Substitutions in a nanobody against a DUF2478 protein

The target was a DUF2478 domain-containing protein from unclassified Betaproteobacteria, possibly one domain of it: MEGDIMKRKFQLLPGVVQVSLEHGETPVDIVPVLSDAAKLARAKRRQDLLVVSGLGDPATSQAVSTAIEEIYALGAPPPFRIAFVACMLPQYNVYHFAERYAQRFGIVAKVLVSLRDAKDWLGLREDLRSAVVQR

The starting nanobody, numbered sequentially along its chain: DVQLQESGGGSVQAGGSLTLSCTASGLNIRSSSMGWYRQAPGKERELIATIRNPRRTFYKDSVQGRFIITRDNTGDNTKSTVTLQMNRLKPEDTAVYYCNTIDFQTEEETWGQGTRVTVSS

A model of the two together, with the target as the first chain:
Amino acid sequence: MEGDIMKRKFQLLPGVVQVSLEHGETPVDIVPVLSDAAKLARAKRRQDLLVVSGLGDPATSQAVSTAIEEIYALGAPPPFRIAFVACMLPQYNVYHFAERYAQRFGIVAKVLVSLRDAKDWLGLREDLRSAVVQR
Amino acid sequence: DVQLQESGGGSVQAGGSLTLSCTASGLNIRSSSMGWYRQAPGKERELIATIRNPRRTFYKDSVQGRFIITRDNTGDNTKSTVTLQMNRLKPEDTAVYYCNTIDFQTEEETWGQGTRVTVSS
Repeated sequence: MEGDIMKRKFQLLPGVVQVSLEHGETPVDIVPVLSDAAKLARAKRRQDLLVVSGLGDPATSQAVSTAIEEIYALGAPPPFRIAFVACMLPQYNVYHFAERYAQRFGIVAKVLVSLRDAKDWLGLREDLRSAVVQR
Repeated sequence: DVQLQESGGGSVQAGGSLTLSCTASGLNIRSSSMGWYRQAPGKERELIATIRNPRRTFYKDSVQGRFIITRDNTGDNTKSTVTLQMNRLKPEDTAVYYCNTIDFQTEEETWGQGTRVTVSS
């Protein structure tokens, strides 16, 4: 975790915690990464997660559903939103399953293919012109 | 195809206990979740409890400590039975209870037909 070779990157944005799932020479384990992101969101009063999937993201439907269950166990108040950015077909399919699985816990999830679309969905890029055009 | 058979519903006085059972055949035991939802009249279906194995169980706050979910696998990994032991029942627990399974490899979700539970005051 503290080595220069592998790093998790959490970024605090307005209302959102952003986390990347790909680093350096080894893939990250999505379960503790998402759990830690949700704990950070709770501590910093953010209700939304932005999860950026990159090359080498090893997430499976079993791992993502475990992560969703751990986020639910933290007691985050609804609505708690998770945007997954996945540009590779296998990871898109995993996170599309995650959309459906999260609904059983009252967590609103959406998979998107670009960071821009995810930020728009989370309301991070909204302004007067953007809101009018995209609504 | 996953097939579900539910049993154990009925009527009980407040403070009583009931046990619901659901047996799944065709379910991938190693990569699946089983659980229970309920739907009271005029309300949305809600998650009550889920289990993958004895160390991965989840409960809705309102039933925590009163309901116990367990899962037993039999028949050479061909059948899995989930049981919901419901204790200290309250009239607000009155609902139709639905067994639910999710296979994480196929991403298929299967629902039971529903089992009515009535708790009278």

All structures and outcomes here came from computation, and none from experiment.

The first step was R56S in the binder's CDR2. The starting design had no reliable pose, so the arginine had no known partners. The predicted outcome for binding was a decline. The variant could not be placed reliably either, which left the drop unexplained.

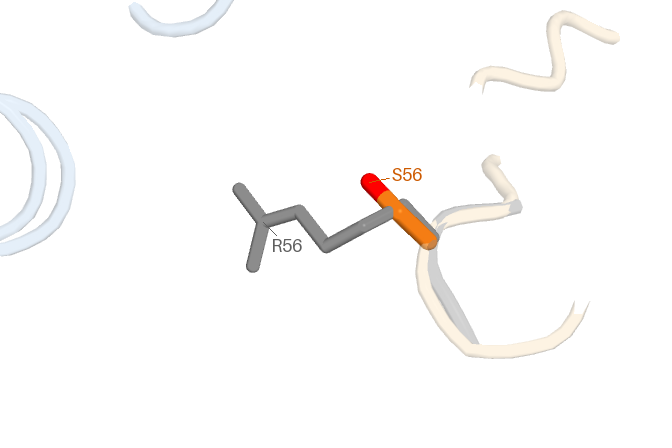
R56S, with the old binder laid onto the new pose; close-ups show old side chains in gray, new ones in orange and target residues in blue, though none is near enough here. Each close-up shows one of several predicted models, with close polar atoms joined by dashes; the text counts only contacts that most of the models share.

Step two replaced the same arginine with an aromatic residue, R56Y. This lowered predicted binding, again without a dependable pose. Both replacements removed a positive charge, which may have mattered, and the starting design remained the parent.

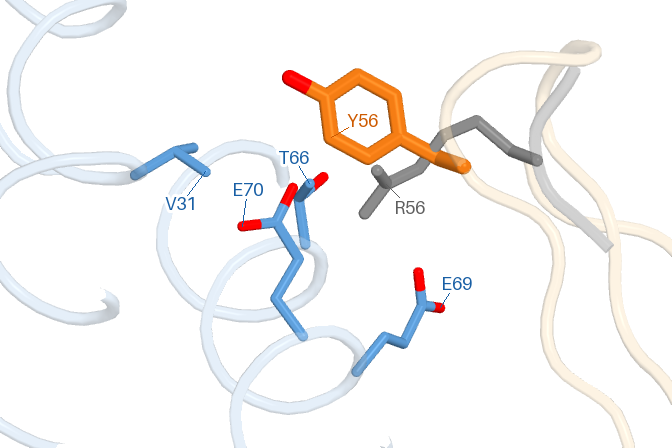
R56Y with target residues V31, T66, E69 and E70.

Next came T57A+Q105E, in CDR2 and CDR3, with the old contacts still unknown. Computed affinity improved over the parent, and both substitutions were carried forward. The binder now had a credible pose, but neither A57 nor E105 touched the target consistently, so the contacts did not explain the gain.

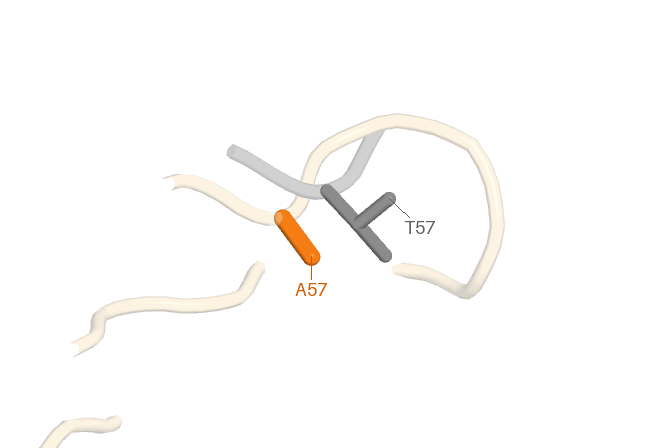
T57A, with no target residue near enough to draw.

Step four was I29V+I102V+F104H+E105D. The binder's I29, in CDR1, and E105 had no stable contacts. In CDR3, I102 lay against target F97, Y101 and R104, and F104 against target Q62, S65, F97 and Y101. The result was a large improvement in predicted binding, and this became the parent.

V29 stayed clear of the target, V102 kept only target F97, and D105 grazed target Q62. H104 still packed against target Q62, S65 and Y101, but added a hydrogen bond to S65 and a backbone-to-backbone one with Q62. The binder's R52 also gained a hydrogen bond to that glutamine. A ring that can both pack and hydrogen-bond plausibly suited this partly polar patch, though the credit could not be divided among the four substitutions.

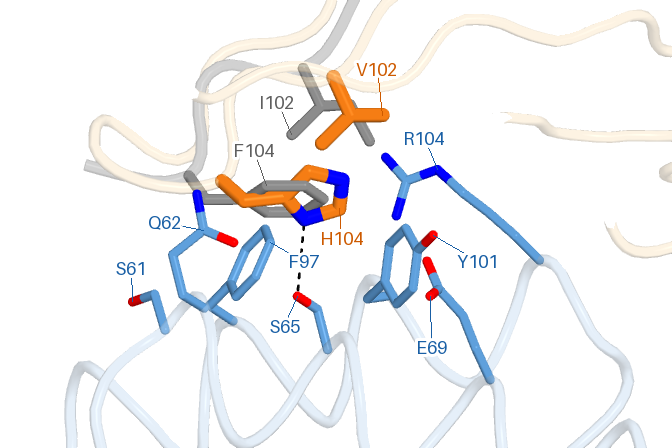
F104H and I102V with target residues S61, Q62, S65, E69, F97, Y101 and R104.

D105Q then changed the aspartate that grazed target Q62. Introducing it lowered predicted binding. The glutamine packed against target Q62, but the binder's R52 lost its hydrogen bond there. A longer, neutral side chain may have disturbed the polar network, costing more than the added packing was worth.

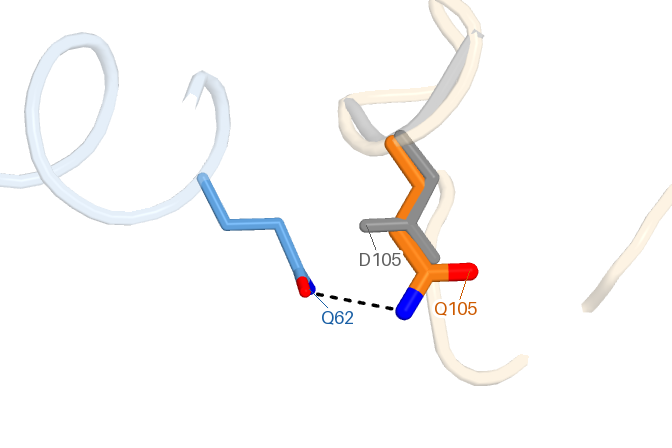
D105Q with target residue Q62.

Step six was T50E+Y59W, both in CDR2. T50 had rested on target F105, and Y59 had made a backbone hydrogen bond to target Y72. Modelled affinity fell far below the parent's. W59 kept the backbone bond, while E50 hydrogen-bonded to target Y101 but left F105 and brought its negative charge close to target E69. Repulsion and lost packing were likely causes, although the tryptophan may have contributed.

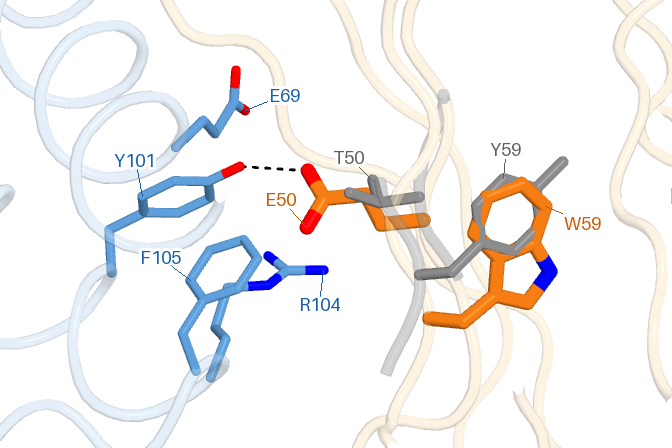
T50E and Y59W with target residues E69, Y101, R104 and F105.

Step seven combined R52N+N53H+D105P+E107D. In CDR2, R52 had hydrogen-bonded to target Q62 and S65 and formed a salt bridge with E69, while N53 had no lasting contact. In CDR3, D105 had brushed target Q62, and E107 had hydrogen-bonded to target S61, packed against S61 and F97, and paired with R100. The predicted outcome was a steep decline. No reliable pose remained, and with two well-connected residues changed at once, the cause was unclear.

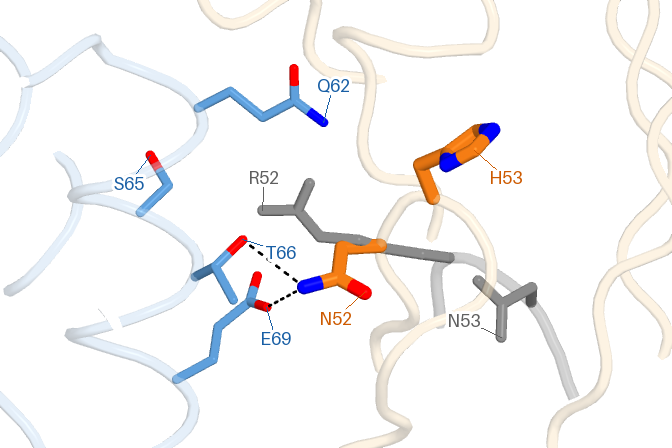
R52N and N53H with target residues Q62, S65, T66 and E69.

Step eight made R52N alone, replacing the arginine that linked target Q62, S65 and E69. Predicted binding dropped sharply and the pose became uncertain, so this substitution could by itself have accounted for the previous result. Asparagine can hydrogen-bond, but probably lacked the reach and charge to serve all three partners.

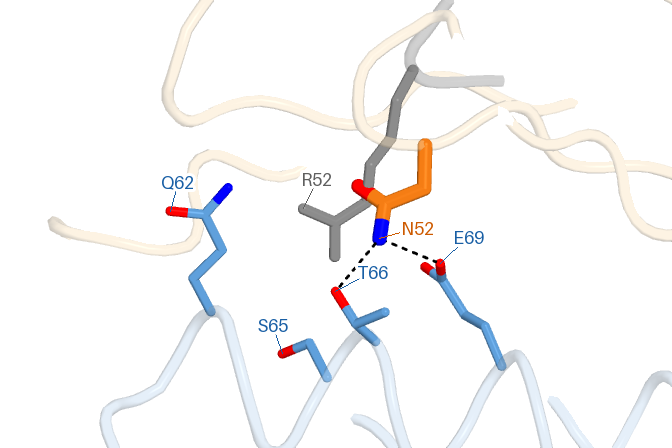
R52N with target residues Q62, S65, T66 and E69.

R56L+H104Y followed. In this parent, R56 formed salt bridges with target E69 and E70, and H104 hydrogen-bonded to target Q62 and S65 and packed against Y101. Computed affinity declined greatly, with no trustworthy pose. Leucine could not pair with the glutamates, a loss that would also fit the earlier serine and tyrosine results at position 56. The bulkier ring at binder position 104 may have hurt too.

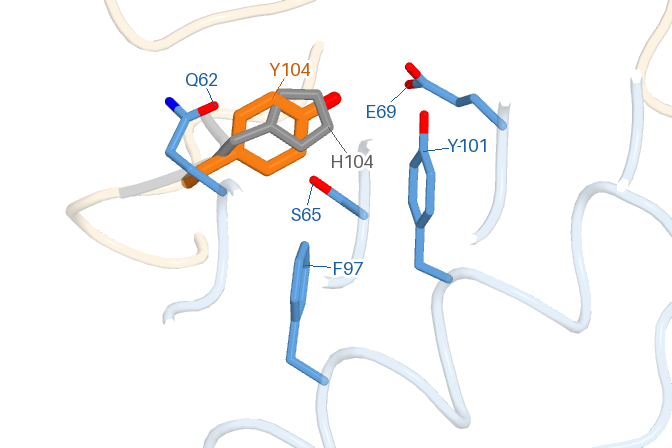
H104Y, laid onto the earlier design's pose, with target residues Q62, S65, E69, F97 and Y101.

Step ten was S33V, at a CDR1 serine that only skimmed target Y101. The predicted outcome was a large decline, and the binder could no longer be placed with confidence. So light a contact did not explain it, though a branched, nonpolar side chain might have crowded its neighbors.

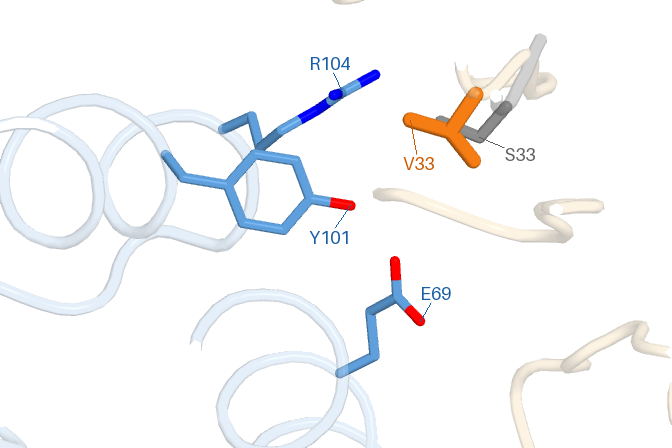
S33V with target residues E69, Y101 and R104.

Step eleven was S31A+T50D+D105E+E109G. In CDR1, S31 had made a backbone hydrogen bond to target Q62. T50 had lain on target F105, D105 had grazed target Q62, and E109, in CDR3, had formed a salt bridge with target R104. Together the substitutions greatly lowered predicted binding and left no dependable pose. Another acid near target E69 and the loss of the salt bridge were both plausible reasons, but neither was isolated.

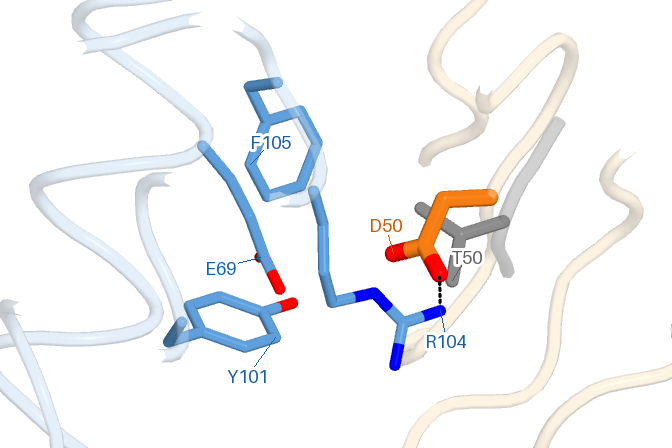
T50D with target residues E69, Y101, R104 and F105.

T50S then removed just a methyl group from the threonine resting on target F105. Modelled affinity fell far short of the parent's, and the pose was again uncertain. Since serine added no charge, repulsion could not explain every loss at this position. Serine, aspartate and glutamate all lack threonine's branched shape, which probably made the fit against the aromatic ring.

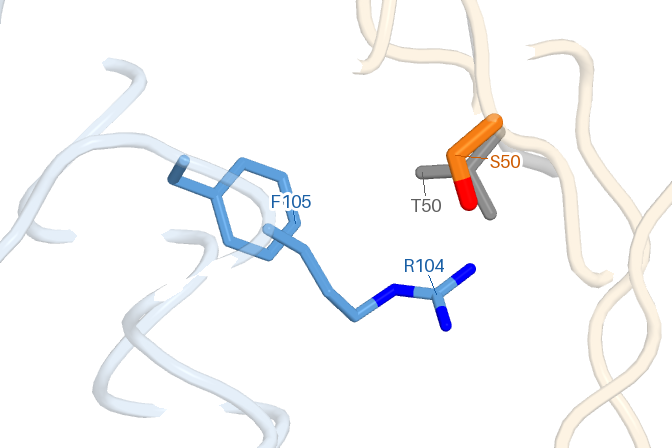
T50S with target residues R104 and F105.

Step thirteen, V102I, restored the original residue where valine touched only target F97. The predicted outcome was an improvement, and the variant became the parent. Isoleucine reached both target F97 and Y101, its extra carbon apparently filling out the contact with the two rings. This suggested that step four had gained despite I102V.

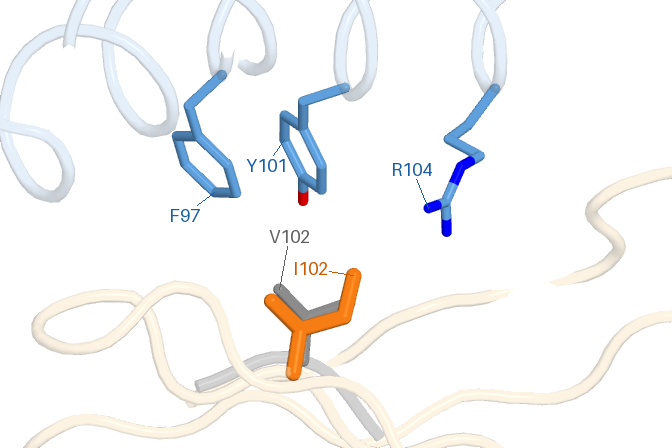
V102I with target residues F97, Y101 and R104.

Next was F58L+N100S. F58, in CDR2, had packed against target E69 and A73, while N100, in CDR3, had lightly touched target R104. Introducing the pair lowered predicted binding substantially. S100 kept the faint contact, and L58 held target E69 but traded A73 for F105. Leucine may have covered the helix less well than a flat ring, though it was not tested alone.

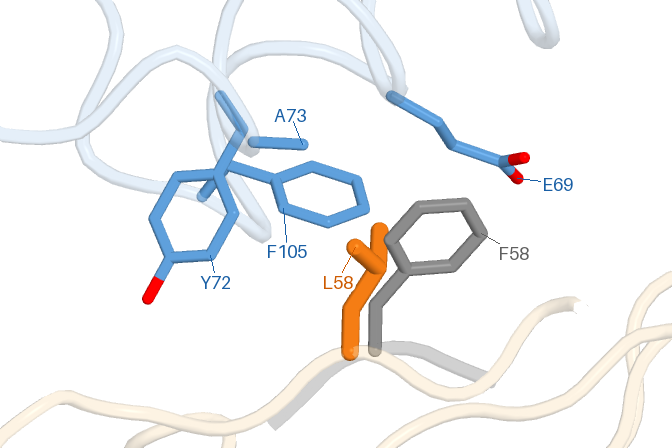
F58L with target residues E69, Y72, A73 and F105.

Step fifteen was S31L+N53S+H104F+D105G. S31, H104 and, in this parent, D105 all hydrogen-bonded to target Q62. H104 also bonded to target S65, and N53 had no stable partner. Computed affinity was far below the parent's.

L31 merely packed against target Q62, while S53 and G105 made no lasting contact. F104 added target F97 to its packing but lost the histidine's hydrogen bonds. The binder's R52 switched a hydrogen bond from target Q62 to T66, and I102 reached target R104. The extra packing apparently could not make up for the dismantled network around target Q62.

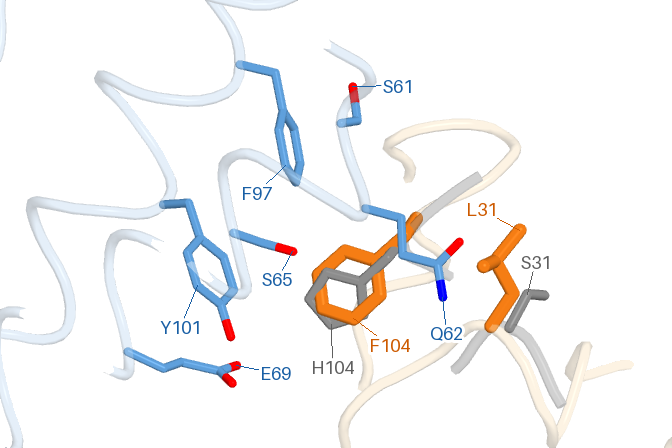
H104F and S31L with target residues S61, Q62, S65, E69, F97 and Y101.

Step sixteen was S31T+Y59I+D105E+E107P. S31 and D105 had hydrogen-bonded to target Q62, Y59 had made its backbone bond to target Y72, and E107 had bonded to target S61 and lain against F97. The predicted outcome was a large decline, with no reliable pose. Proline could not replace the glutamate's hydrogen bond and may have bent CDR3, but any of the four could have contributed.

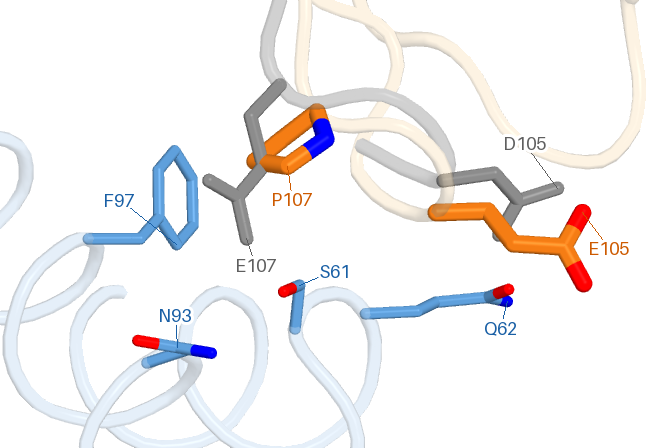
E107P and D105E with target residues S61, Q62, N93 and F97.

The best design came from step thirteen. It carried I29V+T57A+F104H+Q105D relative to the start, with far better predicted binding and a confidently modelled interface: DVQLQESGGGSVQAGGSLTLSCTASGLNVRSSSMGWYRQAPGKERELIATIRNPRRAFYKDSVQGRFIITRDNTGDNTKSTVTLQMNRLKPEDTAVYYCNTIDHDTEEETWGQGTRVTVSS

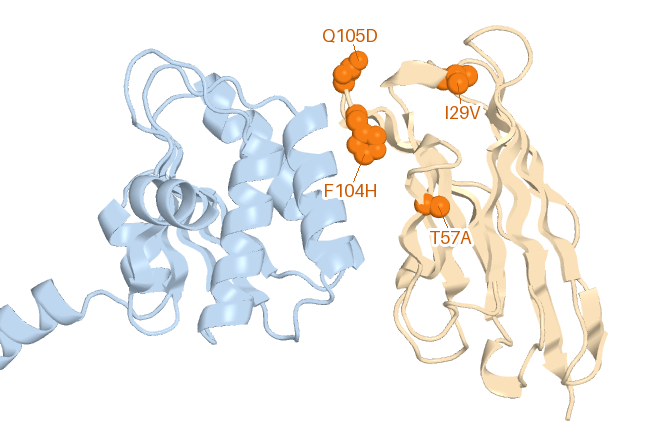
The final complex, with the target pale blue, the binder pale orange and side chains that differ from the start as orange spheres.

The predictions favored a binder that met both the polar and the aromatic parts of this helical site. Around target S61, Q62 and S65, they favored hydrogen bonds from binder S31, R52, H104, D105 and E107. The acidic target E69 and E70 called for arginines at binder positions 52 and 56, while target R104 was met by E109 and the framework's Y37.

Packing was favored from binder I102 on target F97 and Y101, T50 and the framework's L47 on target F105, and F58 on target E69 and A73, beside Y59's backbone bond to target Y72. Single substitutions supported the choices at binder positions 33, 50, 52, 56, 102 and 105, while the rest relied on modelled contacts and combined changes. The predictions argued against removing either arginine, placing an acid near target E69, shrinking T50 or I102, putting valine in place of S33, or trading hydrogen bonds to target Q62 for packing alone.